The target is a cupin domain protein: MIRKKSELQVEVKENLNGGIGKVKLENIIQNEELKGKGRLFKRVALPVGSSIGVHDHTTDFEVYYILKGKGKVFDNGEFVEVNEGDVVYTADGEKHSIENIGEEDLEFVALVLYM

The starting binder is a nanobody, numbered sequentially along its chain: DVQLVESGGGLVQAGGSLRLSCAASGFTFSDYDMYWGRQAPGKGREWVSGIIYIPGITAYASSVKGRFTISRDNAKNTLYLQMNNLKPEDTALYYCARRDEDEWGDQKSYWGQGTQVTVSS

Predicted structure:
């Protein structure tokens, strides 16, 4: 089965995990299609100045793969700048957040799998 | 209303064991991921262990792996933490928690009031 770009489900959420502003989430696949192996696989866009708030990953892990833009990531106690091609990996009770600090949308792929 | 009530804490000598329990009510216990956290005096909260509702997958902080075992009894709506080979650095207030995560990855946690574990040298 093939889904075209225009058919992908898109939602806009405000204040995700206590962050600032809006977050656009596009389903790469439906959560059910992970077949109980993970929580989500989405393309995420953060408008300028928007963020996803601090949250943790304990019985799962999360990967962000940065597609474009400039972000500031909380990585378990440290703030680190991320750019196109960078990867954020969060597991083992670690915490993270991500904020758009650039001048264009910050876009990344998010994948959450169970341990 | 979600209620989580921890018990089983106490004073124990180093090398000893304790089993913590968390009685859950006000929700369908078997549908939720559950975890234990702890907070030592003057320190921040630390994740200890977690157990997901689907296939019973467990995970542990490196500081407790091999010594602590998380388990759940869905028929009794009870979460457990078996703590073996306890060390003075395990002294903390231990909390159980229910974790919600929606389809967008938005997390919300509900905590109990905790049970004190004190490990003497």
């Amino acid at each position: 089965m093939i889904r075209k770009k225009s058919e992908l489900q898109v939602e806009v959420k405000e204040n995700l995990n206590g962050g600032i502003g809006k977050v656009k989430l596009e389903n790469i696949i439906q959560n059910e299609e992970l077949k109980g192996k993970g929580r989500l696989f989405k393309r995420v866009a953060l408008p300028v100045g928007s963020s996803i708030g601090v949250h943790d990953h304990t019985t799962d892990f999360e990967v962000y793969y940065i597609l474009k833009g400039k972000g500031k990531v909380f990585d378990n106690g440290e703030f680190v700048e991320v750019n196109e091609g960078d990867v954020v990996y969060t597991a083992d009770g670690e915490k993270h957040s991500i904020e758009n600090i650039g001048e264009e949308d910050l876009e990344f792929v998010a994948l959450v799998l169970y341990m | 209303d979600v209620q989580l009530v921890e018990s089983g804490g106490g004073l124990v000598q180093a090398g000893g064991s304790l089993r913590l329990s968390c009685a859950a009510s006000g929700f369908t216990f078997s549908d939720y991921d559950m975890y234990w956290g702890r907070q030592a005096p003057g320190k921040g909260r630390e994740w200890v262990s977690g157990i997901i509702y689907i296939p019973g997958i467990t995970a542990y902080a490196s500081s407790v792996k091999g010594r602590f075992t998380i388990s759940r009894d869905n028929a009794k709506n009870t979460l457990y933490l078996q703590m073996n080979n306890l060390k003075p650095e395990d002294t903390a207030l231990y909390y159980c928690a229910r974790r919600d995560e929606d389809e967008w990855g938005d997390q919300k946690s509900y905590w109990g009031q905790g049970t004190q574990v004190t490990v003497s040298s």

All structures and binding effects here are computed, and it would take experiments to confirm them.

In trial 1, the binder mutation R99→L ranks worse than the start. R99, in the CDR3 loop, forms a salt bridge with the target's D56. Leucine has no charge to offer that aspartate, which may be why the model can no longer place the binder with confidence. We keep the arginine.

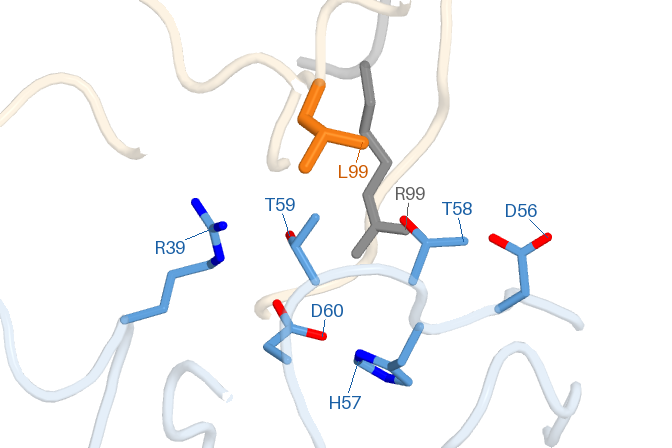
R99→L, with the old side chain in gray, the new one in orange, and target residues including D56, T58 and D60 in blue. Throughout, dashed lines are the polar contacts of just the one model drawn; the description keeps to bonds found in a majority of the models.

Trial 2, E103→L, underperforms in silico. This CDR3 glutamate hydrogen-bonds through its backbone to the target's N31 and K42, and the variant has no reliable binding geometry. Leucine has the same backbone groups, so those bonds alone don't explain the loss.

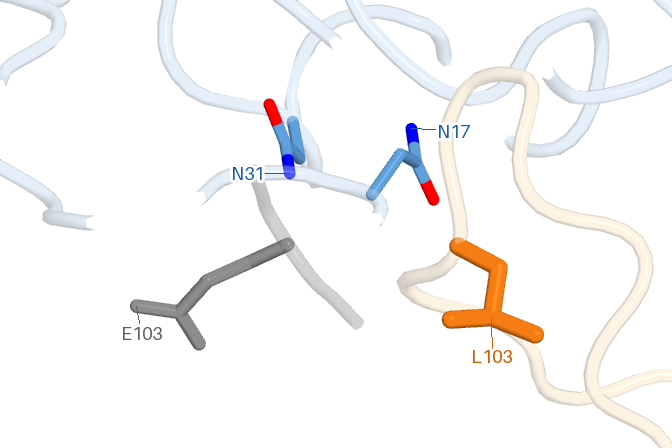
E103→L, laid onto the earlier design's pose, beside target residues N17 and N31.

In trial 3, P55→R in CDR2 is predicted to improve binding. The proline makes no lasting contact with the target, whereas the arginine hydrogen-bonds to the backbone of the target's M115. It also comes close to the target's positively charged K37, but the new bond seems to outweigh any repulsion. This becomes the best design so far, and we carry R55 forward.

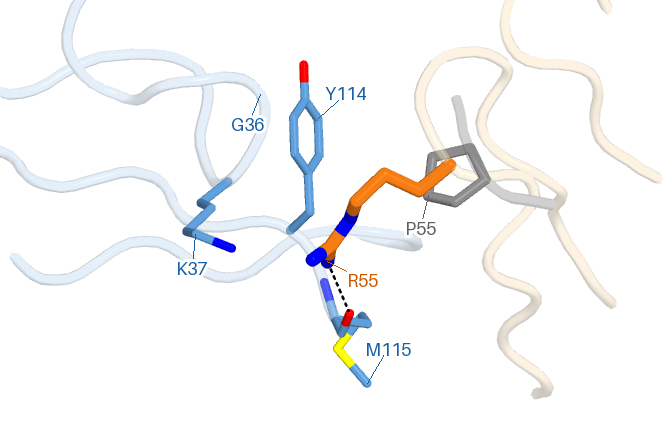
P55→R with target residues G36, K37, Y114 and M115.

Trial 4 brings D106→L in CDR3, and the binder ranks far worse. The aspartate rests against the target's L16 and hydrogen-bonds to the backbone of N17. Leucine might seem a natural neighbor for L16, yet no convincing complex emerges. Its side chain cannot accept a hydrogen bond, which suggests that the polar contact matters here.

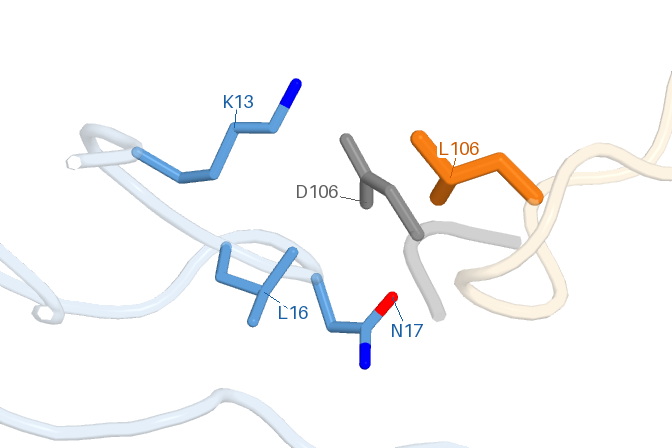
D106→L beside the target's K13, L16 and N17.

D33→R, in trial 5, is predicted to be highly damaging. D33 sits in CDR1 and forms a salt bridge with the target's R39. With the charge reversed, the model finds no settled way to dock the binder, plausibly because one arginine would now face another.

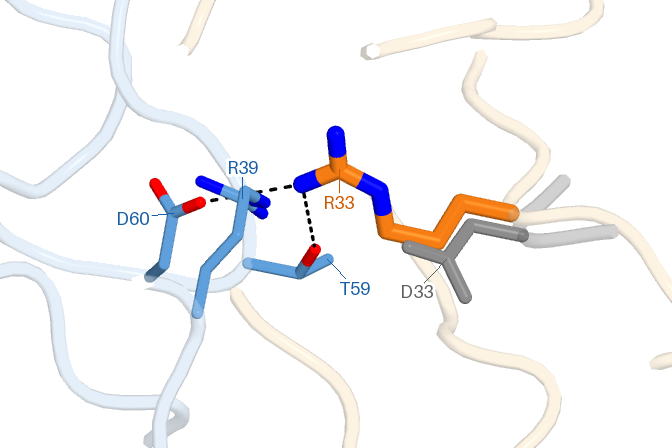
D33→R with target residues R39, T59 and D60.

In trial 6, I52→W makes the design much less likely to bind, by the model. This CDR2 isoleucine lies against the target's T59 and Y114. With tryptophan the binder's placement becomes uncertain, and a reasonable reading is that the large, rigid ring has too little room.

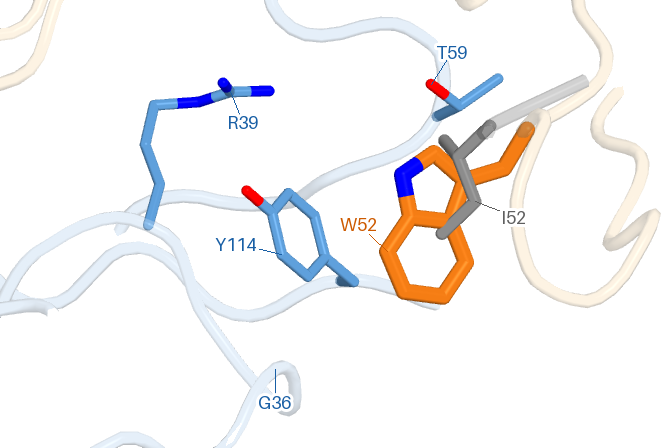
I52→W among the target's G36, R39, T59 and Y114.

Trial 7, G105→Y in CDR3, ranks worse. The tyrosine keeps the glycine's backbone hydrogen bond to the target's N17. It also packs against target residues R39, L40, H55, H57 and V112, and hydrogen-bonds to H57 and D60. These gains don't account for the result. Perhaps the loop needs glycine's backbone freedom, but in any case added contacts need not make a better design.

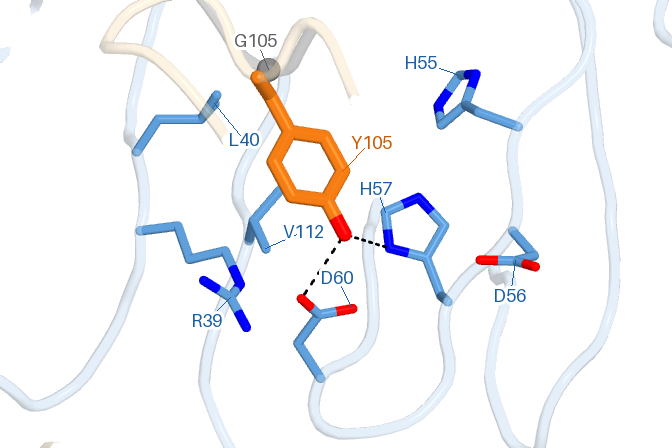
G105→Y with target residues including R39, L40, H55, H57, D60 and V112.

With R55→D, trial 8 is predicted to impair binding severely. The arginine's hydrogen bond to the backbone of target M115 gives way to a complex the model cannot resolve. You might expect an acid to suit the target's nearby K37, but aspartate is short and cannot donate a hydrogen bond as arginine does, which may matter more.

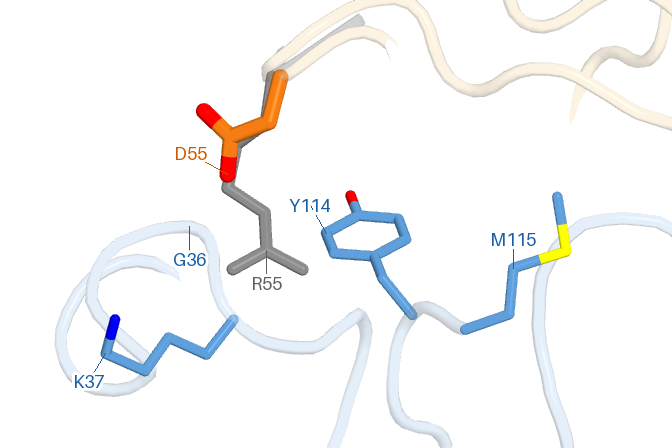
R55→D beside the target's G36, K37, Y114 and M115.

In trial 9, E101→A underperforms in silico. This CDR3 glutamate leans on the target's R39 and forms a salt bridge with it, while lying near the like charge of the target's D60. Alanine still touches R39 but loses both charge interactions. Apparently the attraction to R39 is worth more than relief from D60.

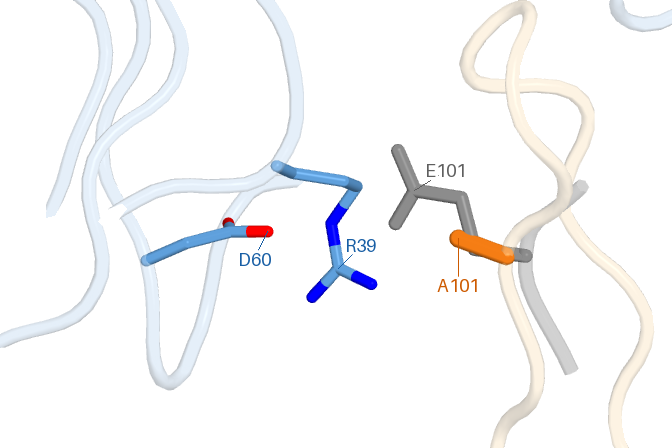
E101→A with target residues R39 and D60.

Trial 10 repeats R99→L, now with R55 present, and it again ranks worse. This time we have a complex to inspect: the salt bridge is gone, and leucine only grazes the target's D56 and T58. Nearby, the target's T59 loses a hydrogen bond to binder Y35 and gains one to binder D33. Both trials point to a need for positive charge opposite D56.

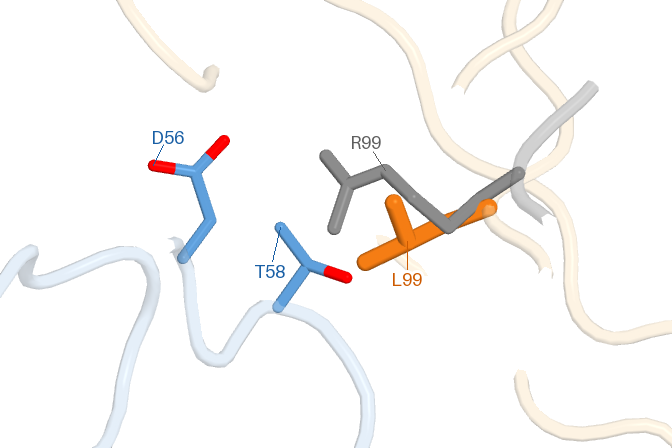
R99→L beside the target's D56 and T58.

G50→H, the mutation in trial 11, is predicted to be very damaging. This CDR2 glycine only brushes the target's T59, yet with histidine the model has no firm placement for the binder. A residue that makes little contact may still be useful because it leaves space, and an imidazole ring probably crowds this spot.

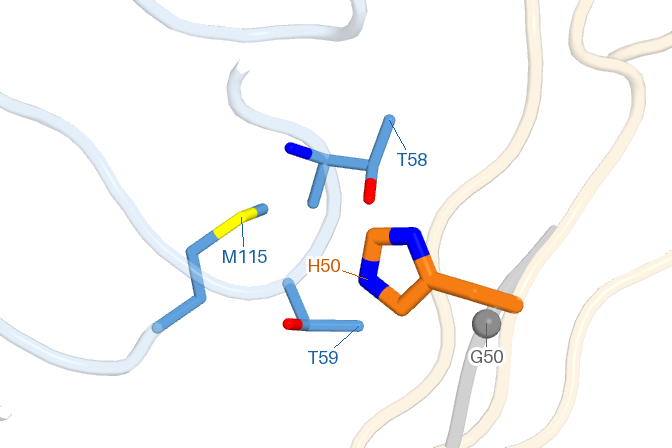
G50→H with target residues T58, T59 and M115.

In trial 12, R55→T leaves the design less likely to bind, by the model. Threonine removes the like charge near the target's K37, but it also loses the bond to the M115 backbone and makes no consistent contact of its own. It is probably too short to reach.

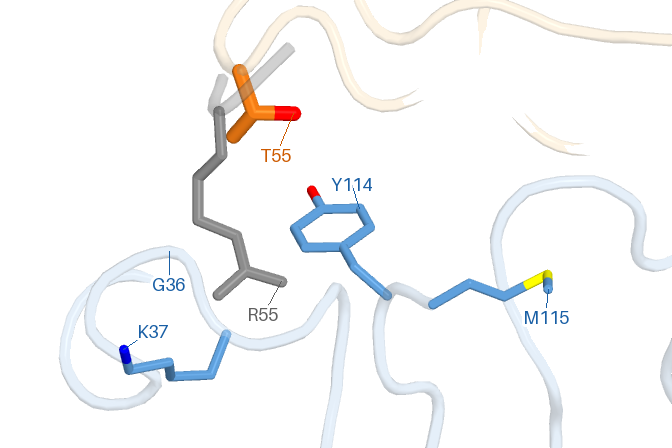
R55→T shown with the target's G36, K37, Y114 and M115.

Trial 13 tests R55→I, which ranks worse as well. Isoleucine does find a partner, settling against the ring of the target's Y114. That nonpolar contact does not appear to replace the arginine's hydrogen bond to the target backbone, so R55 stays.

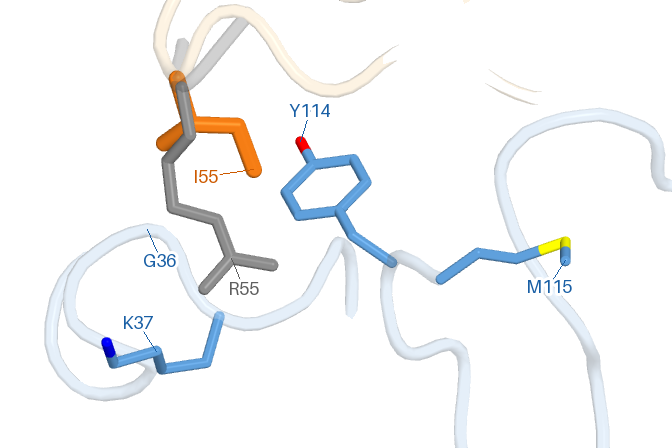
R55→I near target residues G36, K37, Y114 and M115.

In trial 14, W104→A in CDR3 outperforms the best design so far in silico. The tryptophan contacts the target's E11, K13 and L25, while alanine keeps K13 and L25 and lets go of E11. A methyl group seems sufficient here, and a bulky aromatic ring may fit awkwardly on this partly charged surface. We carry A104 forward alongside R55.

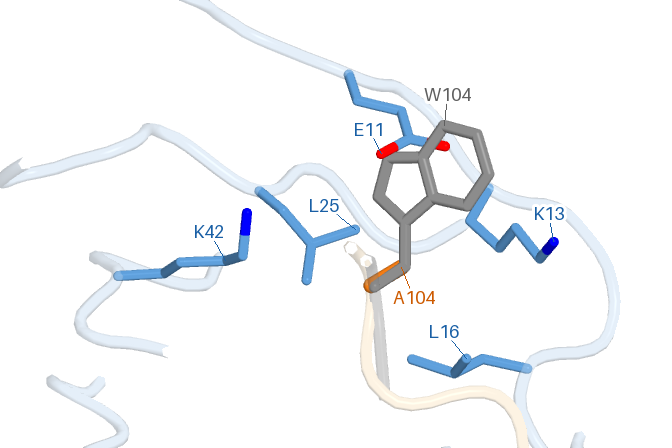
W104→A with target residues including E11, K13 and L25.

Trial 15, D106→K, is predicted to impair binding greatly. In the current design, D106 lies against the target's K13 and L16, forms a salt bridge with K13, and still hydrogen-bonds to the N17 backbone. The lysine variant yields no dependable complex. It would set positive charge against K13 and, like leucine earlier, could not accept the hydrogen bond.

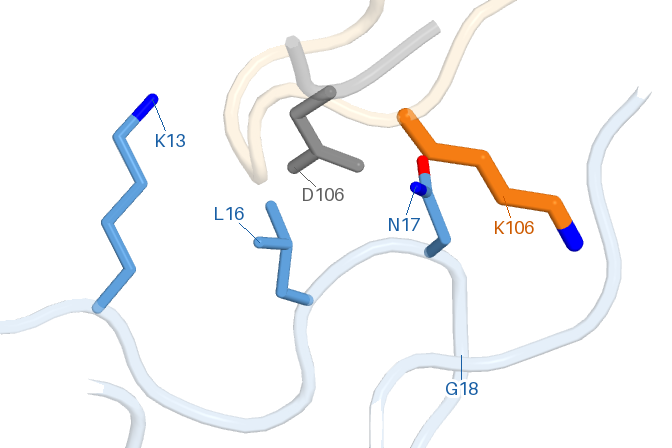
D106→K beside the target's K13, L16, N17 and G18.

In trial 16, A59→S in CDR2 is predicted to be tolerated, ranking about the same. Alanine touches the target's T59. Serine keeps that contact, reaches M115 and hydrogen-bonds to the backbone of T58. The gain may simply be offset by the cost of taking a hydroxyl out of water, and we stay with alanine.

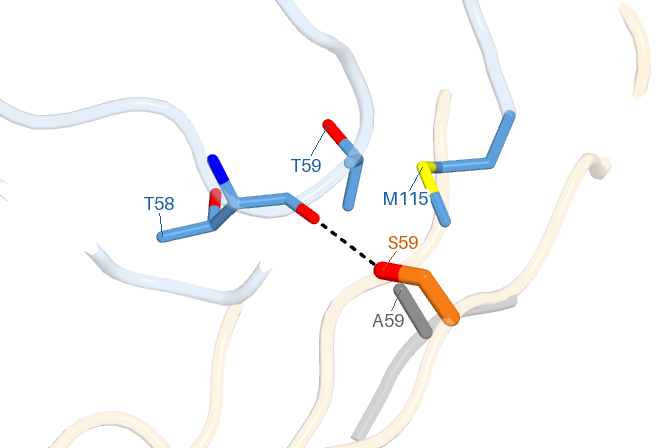
A59→S with target residues T58, T59 and M115.

Trial 17 makes the mutation A104→Y and ranks far worse. Tyrosine adds the target's E11 to the alanine's contacts with K13 and L25, much as tryptophan does. This supports the idea that a large ring is unwelcome here, although the contacts don't explain the size of the drop.

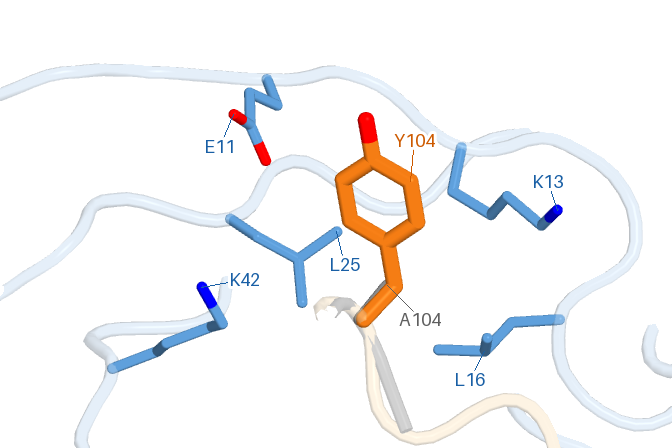
A104→Y among the target's E11, K13, L16, L25 and K42.

In trial 18, I52→A is predicted to be advantageous. Alanine stays against the target's T59 but gives up Y114, and the binder's I54 and I57 now pack against that tyrosine instead. Binder R55 gains a hydrogen bond to the backbone of target G36, while binder Y35 loses its bond to T59. A smaller residue seems to let CDR2 settle more favorably, consistent with tryptophan's poor showing here. A52 joins R55 and A104.

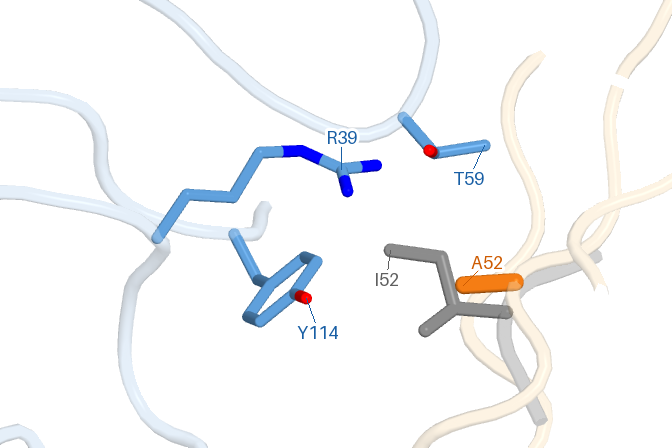
I52→A with target residues R39, T59 and Y114.

Trial 19, A104→W, underperforms in silico. Restoring the tryptophan brings back contact with the target's E11, in addition to K13 and L25. The preference for alanine therefore holds with either isoleucine or alanine at binder position 52, and we keep A104.

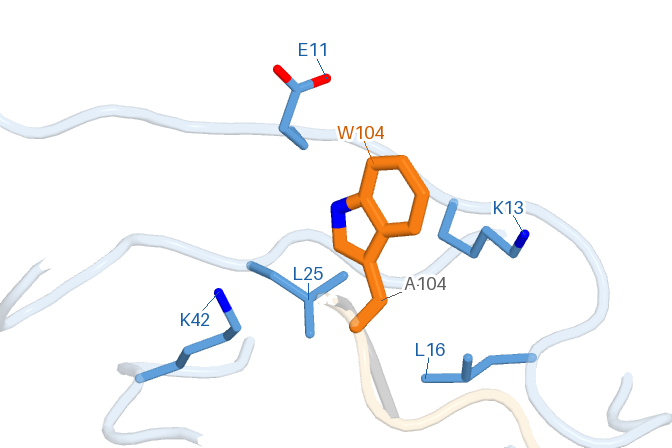
A104→W beside target residues including E11, K13 and L25.

The best design overall carries P55→R, W104→A and I52→A. It ranks far better than the start, and its interface is predicted with confidence. Here is its sequence: DVQLVESGGGLVQAGGSLRLSCAASGFTFSDYDMYWGRQAPGKGREWVSGIAYIRGITAYASSVKGRFTISRDNAKNTLYLQMNNLKPEDTALYYCARRDEDEAGDQKSYWGQGTQVTVSS

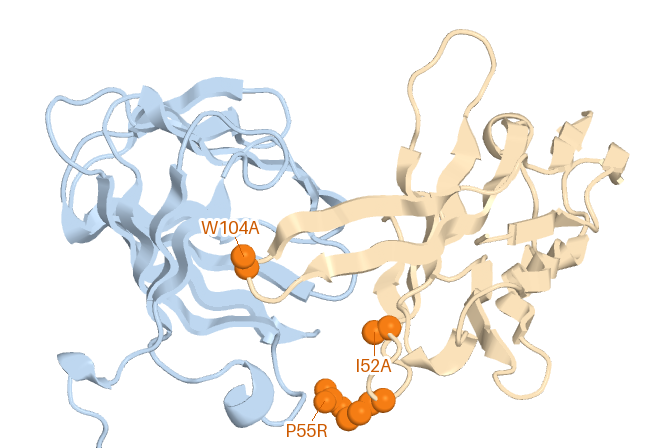
The whole final complex, with the target in pale blue, the binder in pale orange, and the side chains that differ from the start as orange spheres.

So what does this target want from a binder? The predictions favor matched charges: acidic residues at binder positions 33 and 101 for the target's R39, arginine at 99 for the target's D56, and aspartate at 106 for the target's K13 and the backbone of N17. They also favor keeping the binder's E103, whose backbone bonds to target N31 and K42, and its G105, whose backbone bonds to target N17.

At binder position 55, the preferred residue is arginine, probably as a long hydrogen-bond donor that can reach the target backbone. Around it, the binder's I54 and I57 give the target's Y114 a nonpolar surface. The binder's Y35 and W47 meet target T58, its D102 pairs with target K13, and its Q107 engages target N17, H55 and D56. No trial varies these supporting residues, so their roles rest on the modelled structure alone.

The predictions also favor small side chains in several places on the binder: glycine at 50, alanine at 52 and 104, and alanine or serine at 59. They argue against removing or reversing the paired charges, and against placing rings at 50, 52, 104 or 105, even where a ring touches more of the target.